The target is a SpoU-type tRNA/rRNA methyltransferase domain protein from the Parcubacteria group: MINDKAIFLVLHNIRSAHNVGAIFRTADAAGVSKIFLCGITPTPKIQKTSSDLFHDRSINTTSDDGNFNDKIAKTALGAEKIVPWERHKQTWRLLKKLRGDGLRLIALEQTKSSKNIFSHKLPKNRNIVLILGNEVRGLSDKILNSVDDILEIPMHGKKESLNVSVAAGIALYQLKFGKF

The starting design is a 73-residue minibinder: MEISKEELLAFINSLEKMAEEGKFDEIAEKRKKSVKEGGKASRLIAIFANALLEGVPKEQLEELKKMIEKMYS

Predicted structure:
């Protein structure tokens, strides 16, 4: 069995182009296979030729739409050109497809039922998707009810929120390489 | 590269010193090289470098160091 499991990242309704770029940079560092930019999340520039996009009618959702934001490149520092990404308007539809493809869906969110990411055991050889939510509102109950695990990064001392790109890096590394 | 935990922490402290000296271009280059190398320690070095480039508060950097120690074995 190959031990190098793939990890994917879903960005649900991330508003800040700065944060998206920083998350690309951290996803690159963690070895993320693909980022799914969902809902209102802004996107970097499309790099493929438009003929590739127009060949598949079901993917025509990537046409020009208003989610492009050129400020992402300023913080991504080239990672937006290295880490593959896709635009999806409806997160729940994407999650249903990813589950059907056999991926384990993991939300990063502090809830009443969330578990400590450093002690929670996950299947070692199963591909996974980490789901990050809106900087302020987090993830909706609809999304949280559709995932396999809800994990949190425990904090000692002050309870201030981690920077979202820092939190992403910790979670991605722990899920891909951490001891279970 | 599989370096010792002590060597990893020394690299991280060196990056933090660079940030205190305002050497962010050098930090960005070390991040890039660490990502390209792709080992477990190199990825943690890159994750710490990314936090420095974000300018996160020193308090969060200290928490990140503790988490890096925990994640690297």
């Amino acid at each position: 069995m190959i031990n190098d499991k793939a990890i994917f990242l879903v960005l649900h309704n991330i508003r800040s182009a700065h944060n998206v770029g920083a998350i690309f940079r951290t996803a690159d560092a963690a070895g993320v296979s693909k980022i799914f930019l969902c809902g209102i999340t802004p996107t970097p520039k499309i790099q493929k030729t438009s003929s590739d996009l127009f060949h598949d009618r079901s993917i025509n959702t990537t046409s020009d739409d208003g989610n492009f934001n050129d400020k992402i490149a300023k913080t991504a520092l080239g990672a937006e050109k290295i880490v593959p990404w896709e635009r999806h308007k409806q997160t729940w539809r994407l999650l249903k497809k990813l589950r059907g493809d056999g991926l384990r869906l993991i939300a990063l969110e502090q809830t009443k039922s969330s578990k400590n990411i450093f002690s929670h055991k996950l299947p070692k050889n199963r591909n996974i998707v980490l789901i990050l939510g809106n900087e302020v509102r987090g993830l909706s109950d609809k999304i949280l009810n559709s995932v396999d695990d809800i994990l949190e990064i425990p904090m000692h001392g002050k309870k201030e929120s981690l920077n979202v790109s820092v939190a992403a890096g910790i979670a991605l590394y722990q899920l891909k390489f951490g001891k279970f | 590269m599989e370096i010792s935990k002590e060597e990893l922490l020394a690299f991280i402290n060196s990056l933090e010193k660079m940030a205190e000296e305002g050497k962010f271009d050098e930090i960005a280059e070390k991040r890039k090289k660490s990502v390209k190398e792709g080992g477990k320690a190199s990825r943690l070095i890159a994750i710490f470098a990314n936090a420095l480039l974000e300018g996160v508060p020193k308090e969060q950097l200290e928490e990140l160091k503790k988490m890096i120690e925990k994640m690297y074995s």

The site on the target includes a largely polar helical stretch (His18 to Ala29), a loop around Asn163, and a hydrophobic patch of Phe118, Ile170, Tyr173, Phe177 and Phe180. The binder meets it mainly through helix 2 (positions 31 and 35), helix 3 (40 to 54) and helix 4 (59 to 71).

Nothing here is measured in a lab: structures and outcomes alike are computed predictions. Each step mutates the parent sequence, meaning the best binder so far, and is judged against it.

Q: What do Leu44Asn, Glu59Gln, Gln60Ile and Glu63Thr do? In order, the old residues contact target Tyr173, Lys158, the Ser161–Asn163 loop and Met155.

A: The modelled interface deteriorates sharply, and no reliable pose emerges. Likely costs include a polar group against target Tyr173 and an isoleucine side chain that cannot hydrogen-bond to the loop.

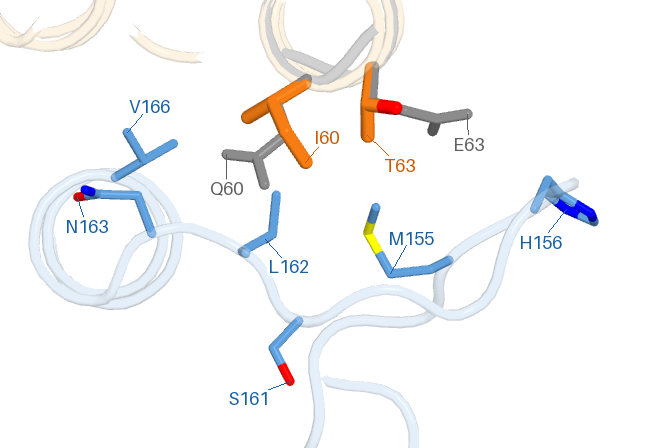
Gln60Ile and Glu63Thr overlaid on the earlier pose near target Met155 and Asn163, with old side chains gray, new ones orange and target residues blue. In every panel, a dashed line is a polar contact in that particular model; the discussion ignores those that don't recur across predictions.

Q: What about Val35Ile, Glu63Asp and Tyr72Trp? Val35 rests on target Asp28 and Ala29, Glu63 on target Met155, and tail residue Tyr72 grazes target Tyr173.

A: Predicted binding is reduced. Ile35 and Trp72 keep the old contacts, but the shorter Asp63 hardly reaches target Met155, which may explain the decline.

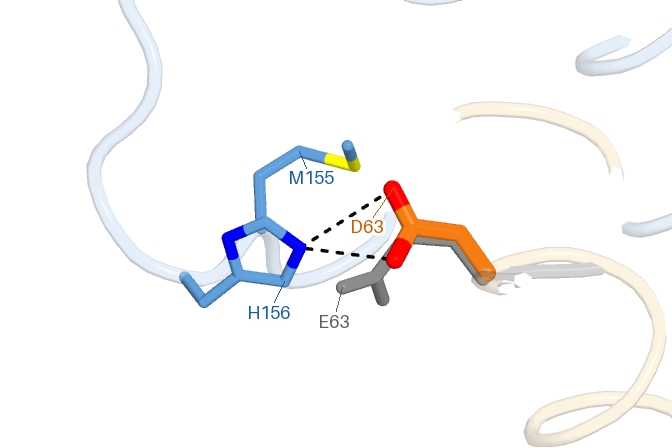
Glu63Asp beside target Met155 and His156.

Q: How do Leu44Asp, Glu59Leu, Met67Val and Ser73Ala fare? The originals meet target Tyr173, Lys158, the Phe118/Ile153/Ile170 cluster and Lys179, respectively.

A: They are predicted to be very damaging, leaving the binder's placement uncertain. A charge at 44 and a shorter side chain at 67 probably both suit the hydrophobic patch poorly.

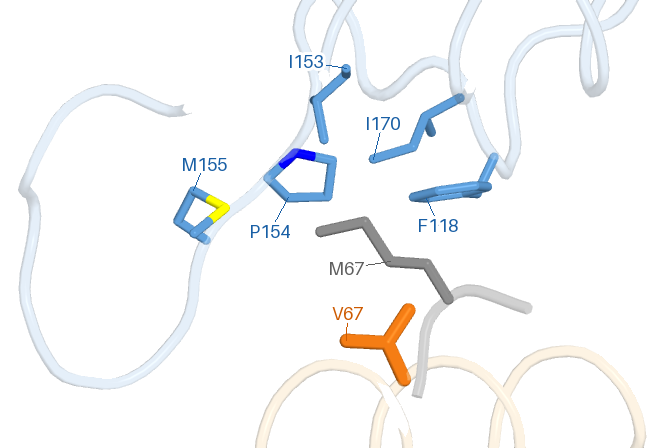
Met67Val overlaid on the earlier pose near target Phe118, Ile153 and Ile170.

Q: What follows from Ile47Leu, Glu54Gln and Met67Phe? Ile47 lies on target Gly169 and Tyr173, Glu54 bonds to target His18 and Arg25, and Met67 meets target Phe118, Ile153 and Ile170.

A: The modelled interface improves, and all three mutations enter the parent sequence. Leu47 keeps the same partners, while Gln54 trades the salt bridge with target Arg25 for a hydrogen bond to target Asn19. Phe67 leaves target Ile153 but adds target Tyr173 and Gln174. Its ring may cover the patch better, though no single mutation can be credited.

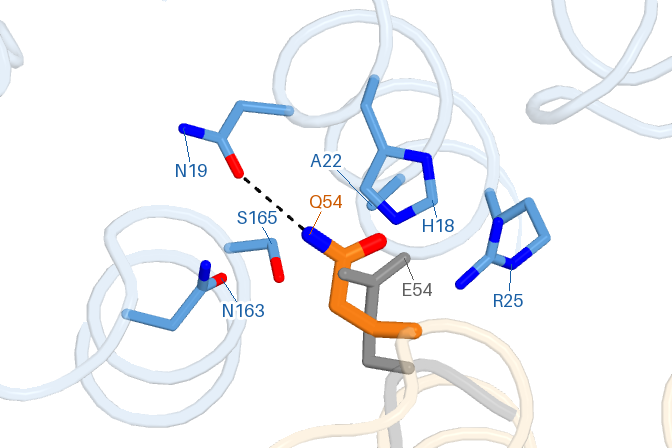
Glu54Gln among target His18, Asn19 and Arg25.

Q: What happens with Arg43Gly, Leu53Phe, Gln60Ser and Ser73Gln? Arg43 bonds to the backbone of target Ala29 and lies across target Tyr173, Phe177 and Phe180. Leu53 touches target Arg25, Gln60 grips the target's Asn163 loop, and Ser73 brushes the target's C-terminus.

A: Predicted binding is greatly reduced. Gly43 retains only a backbone hydrogen bond, Phe53 scarcely meets target Arg25, and Ser60 lacks the bond to target Ser161. Uncovering the aromatic rings is plausibly a major cost.

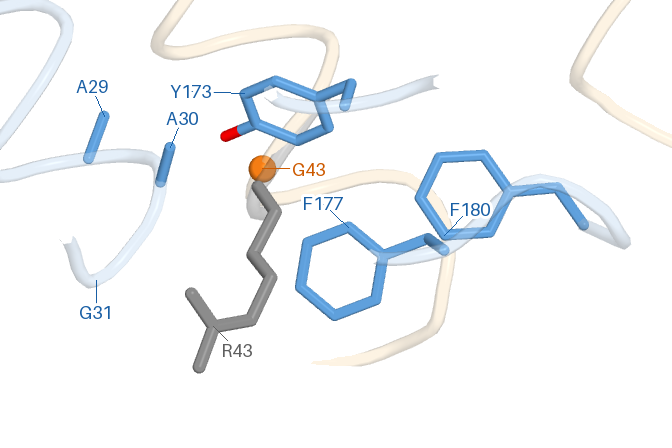
Arg43Gly beside target Ala29, Tyr173, Phe177 and Phe180.

Q: And Arg43Ala, Phe67Leu and Met71Trp? All three old residues touch target Tyr173, with Met71 also reaching target Phe177 and Phe180.

A: The variant underperforms badly in silico. Ala43 loses target Ala29 and Phe180, Leu67 loses target Tyr173 and Gln174, and Trp71 turns toward target Ile170 and Gln174. Coverage of the aromatic patch seems to suffer at all three positions.

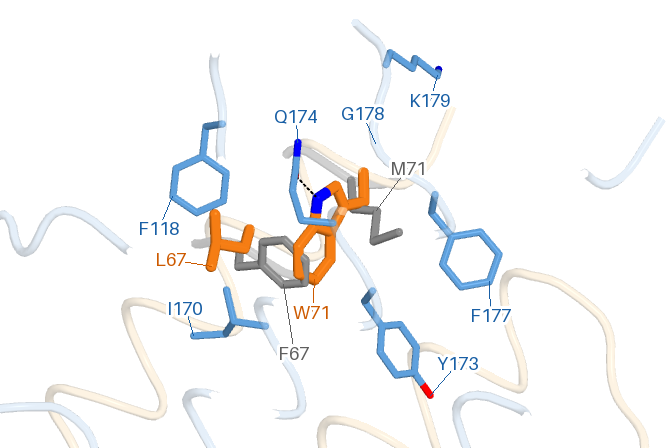
Met71Trp and Phe67Leu near target Phe118, Ile170, Tyr173 and Gln174.

Q: What comes of Gln54Met, Val56Arg and Gln60Leu? Gln54 hydrogen-bonds to target His18 and Asn19, loop residue Val56 sits on target Asn163 and Val166, and Gln60 bonds to target Ser161 and Asn163.

A: The modelled interface deteriorates severely, with no dependable pose. Neither methionine nor leucine can replace glutamine's amide hydrogen bonds, and arginine may crowd the space valine fills.

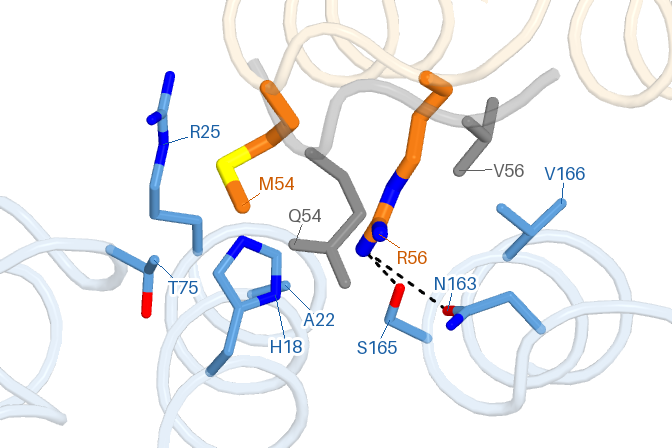
Gln54Met and Val56Arg near target His18, Asn163 and Val166.

Q: What is the effect of Arg43Ile, Leu53Phe and Phe67Gln? Arg43 and Phe67 cover the hydrophobic patch, and Leu53 leans on target Arg25.

A: Predicted binding is much reduced. Phe53 still touches target Arg25, but Ile43 misses target Ala29 and Phe180. Gln67 bonds to the backbone of target Pro154 while giving up target Tyr173 and Gln174. Hydrophobicity without length may be insufficient at 43.

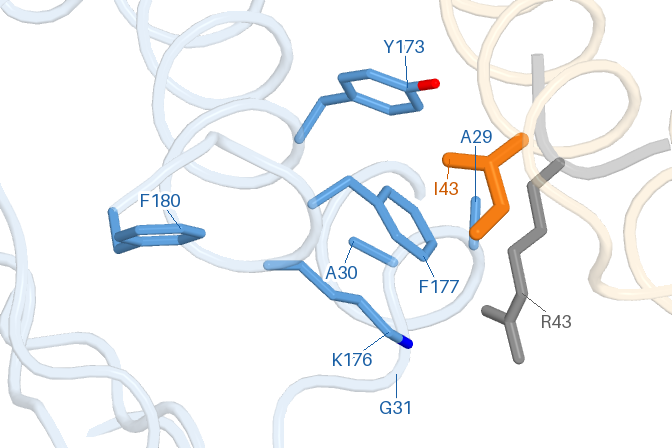
Arg43Ile beside target Tyr173, Phe177 and Phe180.

Q: How about Arg31Lys, Leu53Arg and Lys70Ile? Arg31 forms a salt bridge with target Asp28 and, like Leu53, touches target Arg25. Lys70 skims target Phe118.

A: This step is predicted to be highly damaging, and the pose shifts. Lys31 loses the salt bridge and sits near target Arg25, while Arg53 moves to target Leu77. Repulsion from the target's positive Arg25 is a likely cause.

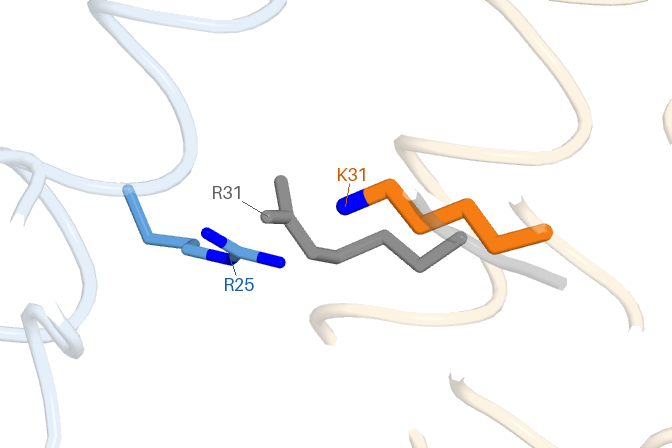
Arg31Lys near target Arg25, with the old binder overlaid on the new pose.

Q: What do Asn50Ser, Gln54Asn and Met71Leu bring? Asn50 hydrogen-bonds to target Arg25, Gln54 to target His18 and Asn19, and Met71 nestles against target Tyr173, Phe177 and Phe180.

A: The modelled interface deteriorates greatly. Ser50 and Asn54 lose those hydrogen bonds, and Leu71 leaves the rings for target Gln174. Each replacement has less reach, which may be the shared problem.

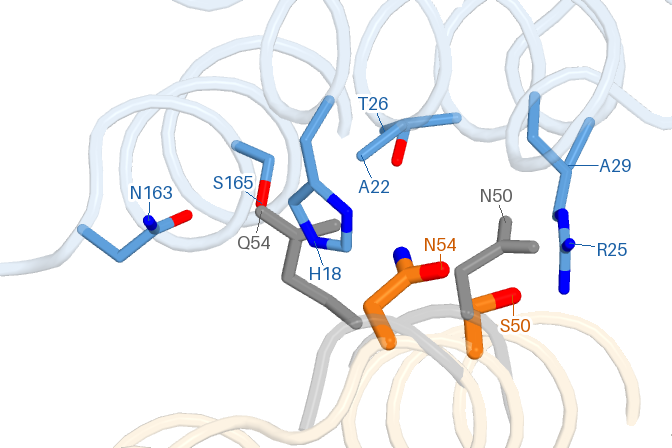
Gln54Asn and Asn50Ser near target His18, Ala22 and Arg25.

Q: How do Arg31Tyr, Asn50Asp, Leu53Ile and Gln54Ala perform? The first three old residues surround target Arg25, and Gln54 bonds to target His18 and Asn19.

A: They underperform in silico by a wide margin. Asp50 gains a salt bridge to target Arg25, but Tyr31 lacks the one to target Asp28, and Ala54 bonds to target His18 only through backbone. The new charge pair apparently cannot offset the losses.

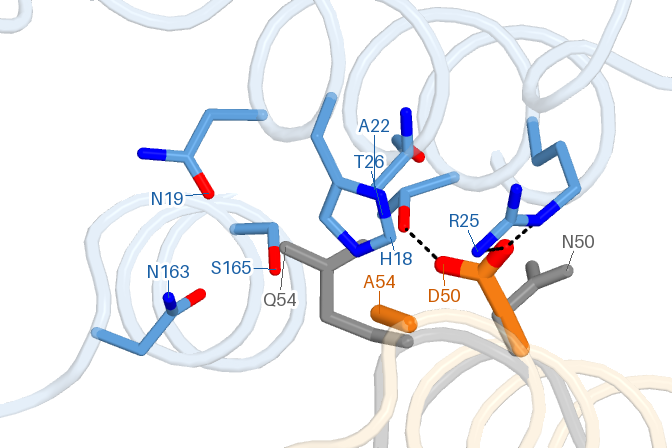
Asn50Asp and Gln54Ala near target His18, Asn19 and Arg25.

Q: What results from Lys40Glu, Leu44Phe, Gln54Asp and Leu64Ile? Lys40 and Leu44 touch target Phe180, Gln54 engages target His18 and Asn19, and Leu64 meets target Ile170.

A: Predicted binding is steeply reduced. Glu40 and Phe44 lose target Phe180, and Ile64 switches to target Val166. Asp54 bonds to target Arg25 and Ser165 instead of its former partners. Once more, a new salt bridge seems too little compensation.

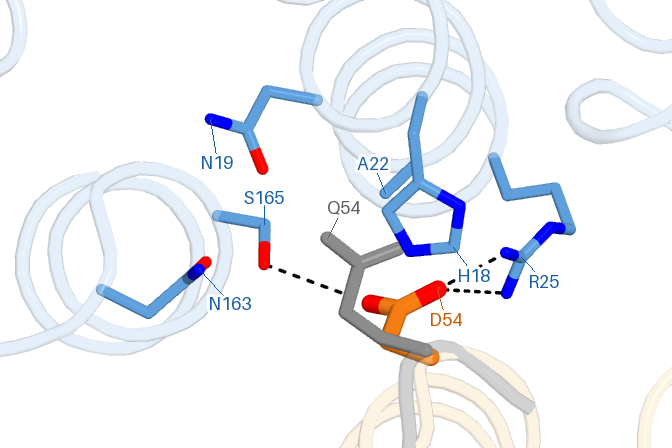
Gln54Asp among target His18, Arg25 and Ser165.

Q: And Val35Met, Lys70Arg and Met71Ile? Val35 contacts target Asp28 and Ala29, Lys70 just reaches target Phe118, and Met71 lies against target Tyr173, Phe177 and Phe180.

A: The modelled interface deteriorates. Met35 keeps its partners and Arg70 settles onto target Phe118, but Ile71 merely grazes target Gln174. Branched isoleucine probably cannot extend among the rings as flexible methionine does.

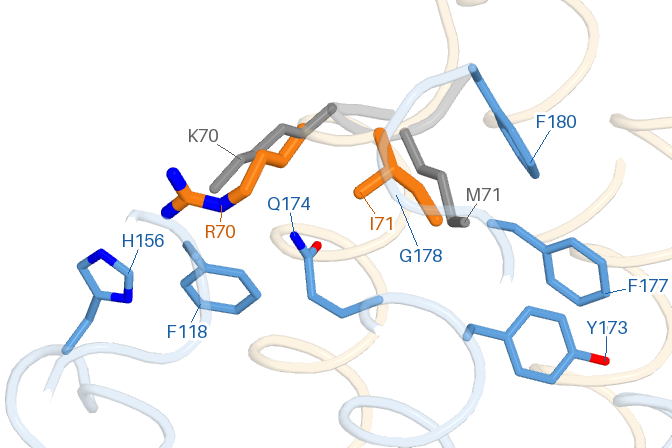
Met71Ile and Lys70Arg near target Phe118, Tyr173 and Phe180.

Q: What happens with Glu29Lys, Arg43Lys, Asn50Ser and Met71Leu? Glu29, in helix 2, has no lasting target contact. Asn50 bonds to target Arg25, and Arg43 and Met71 share the aromatic patch.

A: The combination is predicted to be severely damaging. No trustworthy pose emerges, so contacts cannot explain it. Leu71 is a suspect, given its earlier withdrawal from the rings.

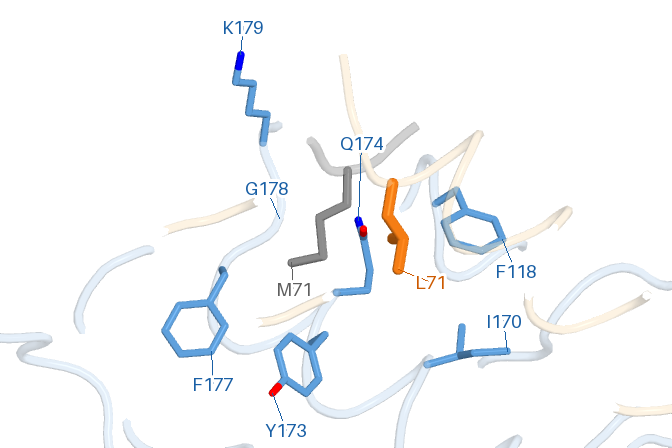
Met71Leu near target Tyr173, Gln174 and Phe177.

Q: What about Asn50Gln, Met71Thr and Ser73Met? Asn50 bonds to both side chain and backbone of target Arg25, Met71 covers the aromatic patch, and Ser73 brushes target Lys179 and Phe180.

A: The variant strongly underperforms in silico. Gln50 loses the backbone bonds, Thr71 leaves the rings, and Met73 stays peripheral. Binder Arg43 and Leu44 also lose target Phe180, suggesting that Met71 helps hold that ring in place.

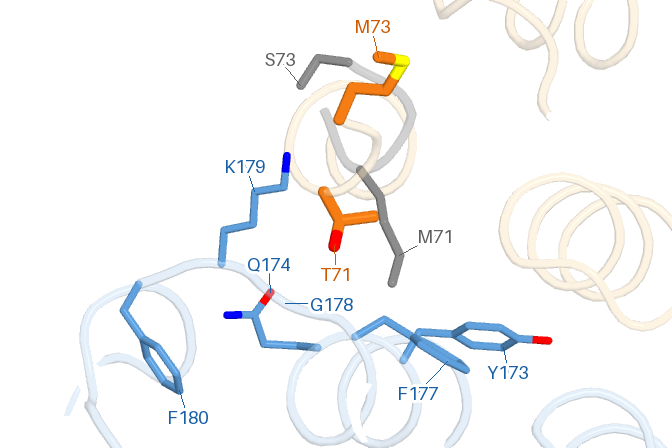
Met71Thr and Ser73Met near target Phe177, Lys179 and Phe180.

Q: How do Arg31Trp, Arg43Lys, Asn50Ser and Gln60Glu fare? Arg31 pairs with target Asp28, Arg43 spans the aromatic patch, Asn50 bonds to target Arg25, and Gln60 holds the target's Asn163 loop.

A: Predicted binding is improved, and all four mutations join the parent sequence. Trp31 gives up the salt bridge and rests on target Arg25 and Leu77. Lys43 still covers target Tyr173, Phe177 and Phe180, Ser50 bonds to target Arg25, and Glu60 to the backbone of target Asn163.

A broad ring against an arginine and a leucine may drive the gain, but it is not tested alone. Lys43 and Ser50 also occur in losing steps that carry Met71Leu, so the accompanying mutations appear to matter.

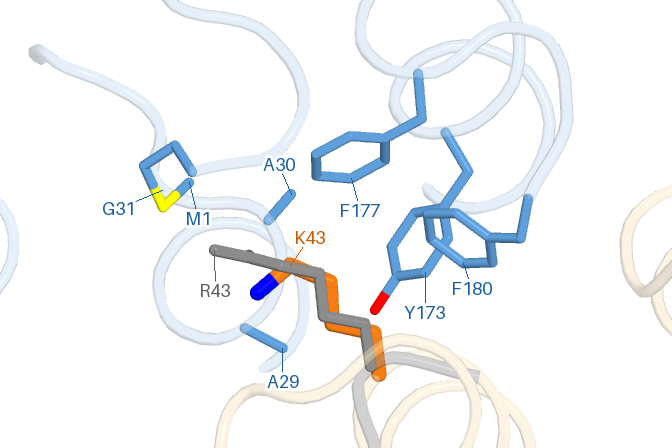
Arg43Lys beside target Tyr173, Phe177 and Phe180.

The best design overall carries Arg31Trp, Arg43Lys, Ile47Leu, Asn50Ser, Glu54Gln, Gln60Glu and Met67Phe, and far outperforms the start in silico: MEISKEELLAFINSLEKMAEEGKFDEIAEKWKKSVKEGGKASKLIALFASALLQGVPKEELEELKKFIEKMYS

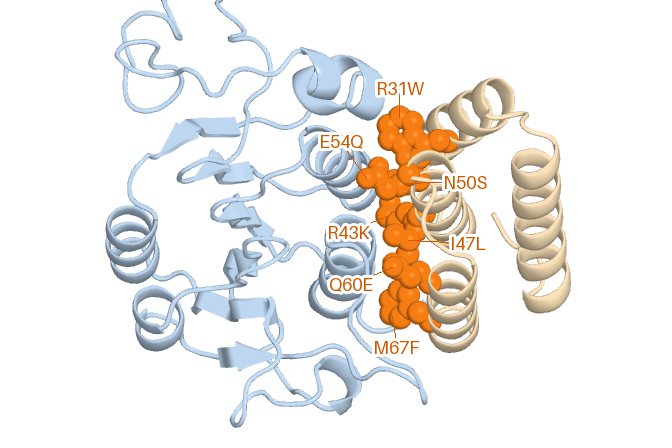
The final complex, with the target pale blue, the binder pale orange and the mutated side chains as orange spheres.

Since mutations always come in groups, lessons about single positions are inferences. On the target's hydrophobic patch, the predictions favor methionine at binder position 71, phenylalanine at 67, leucines at 44 and 47, and a long lysine or arginine at 43. Around target Arg25, they favor tryptophan at 31, a small hydrogen-bonding residue at 50 and leucine at 53. Glutamine at 54 suits target Asn19, and glutamate or glutamine at 60 suits the target's Asn163 loop.

The predictions argue against replacing binder Met71 or Gln54, short side chains at 43, polar ones at 44, hydrophobic ones at 60, and added positive charge beside target Arg25.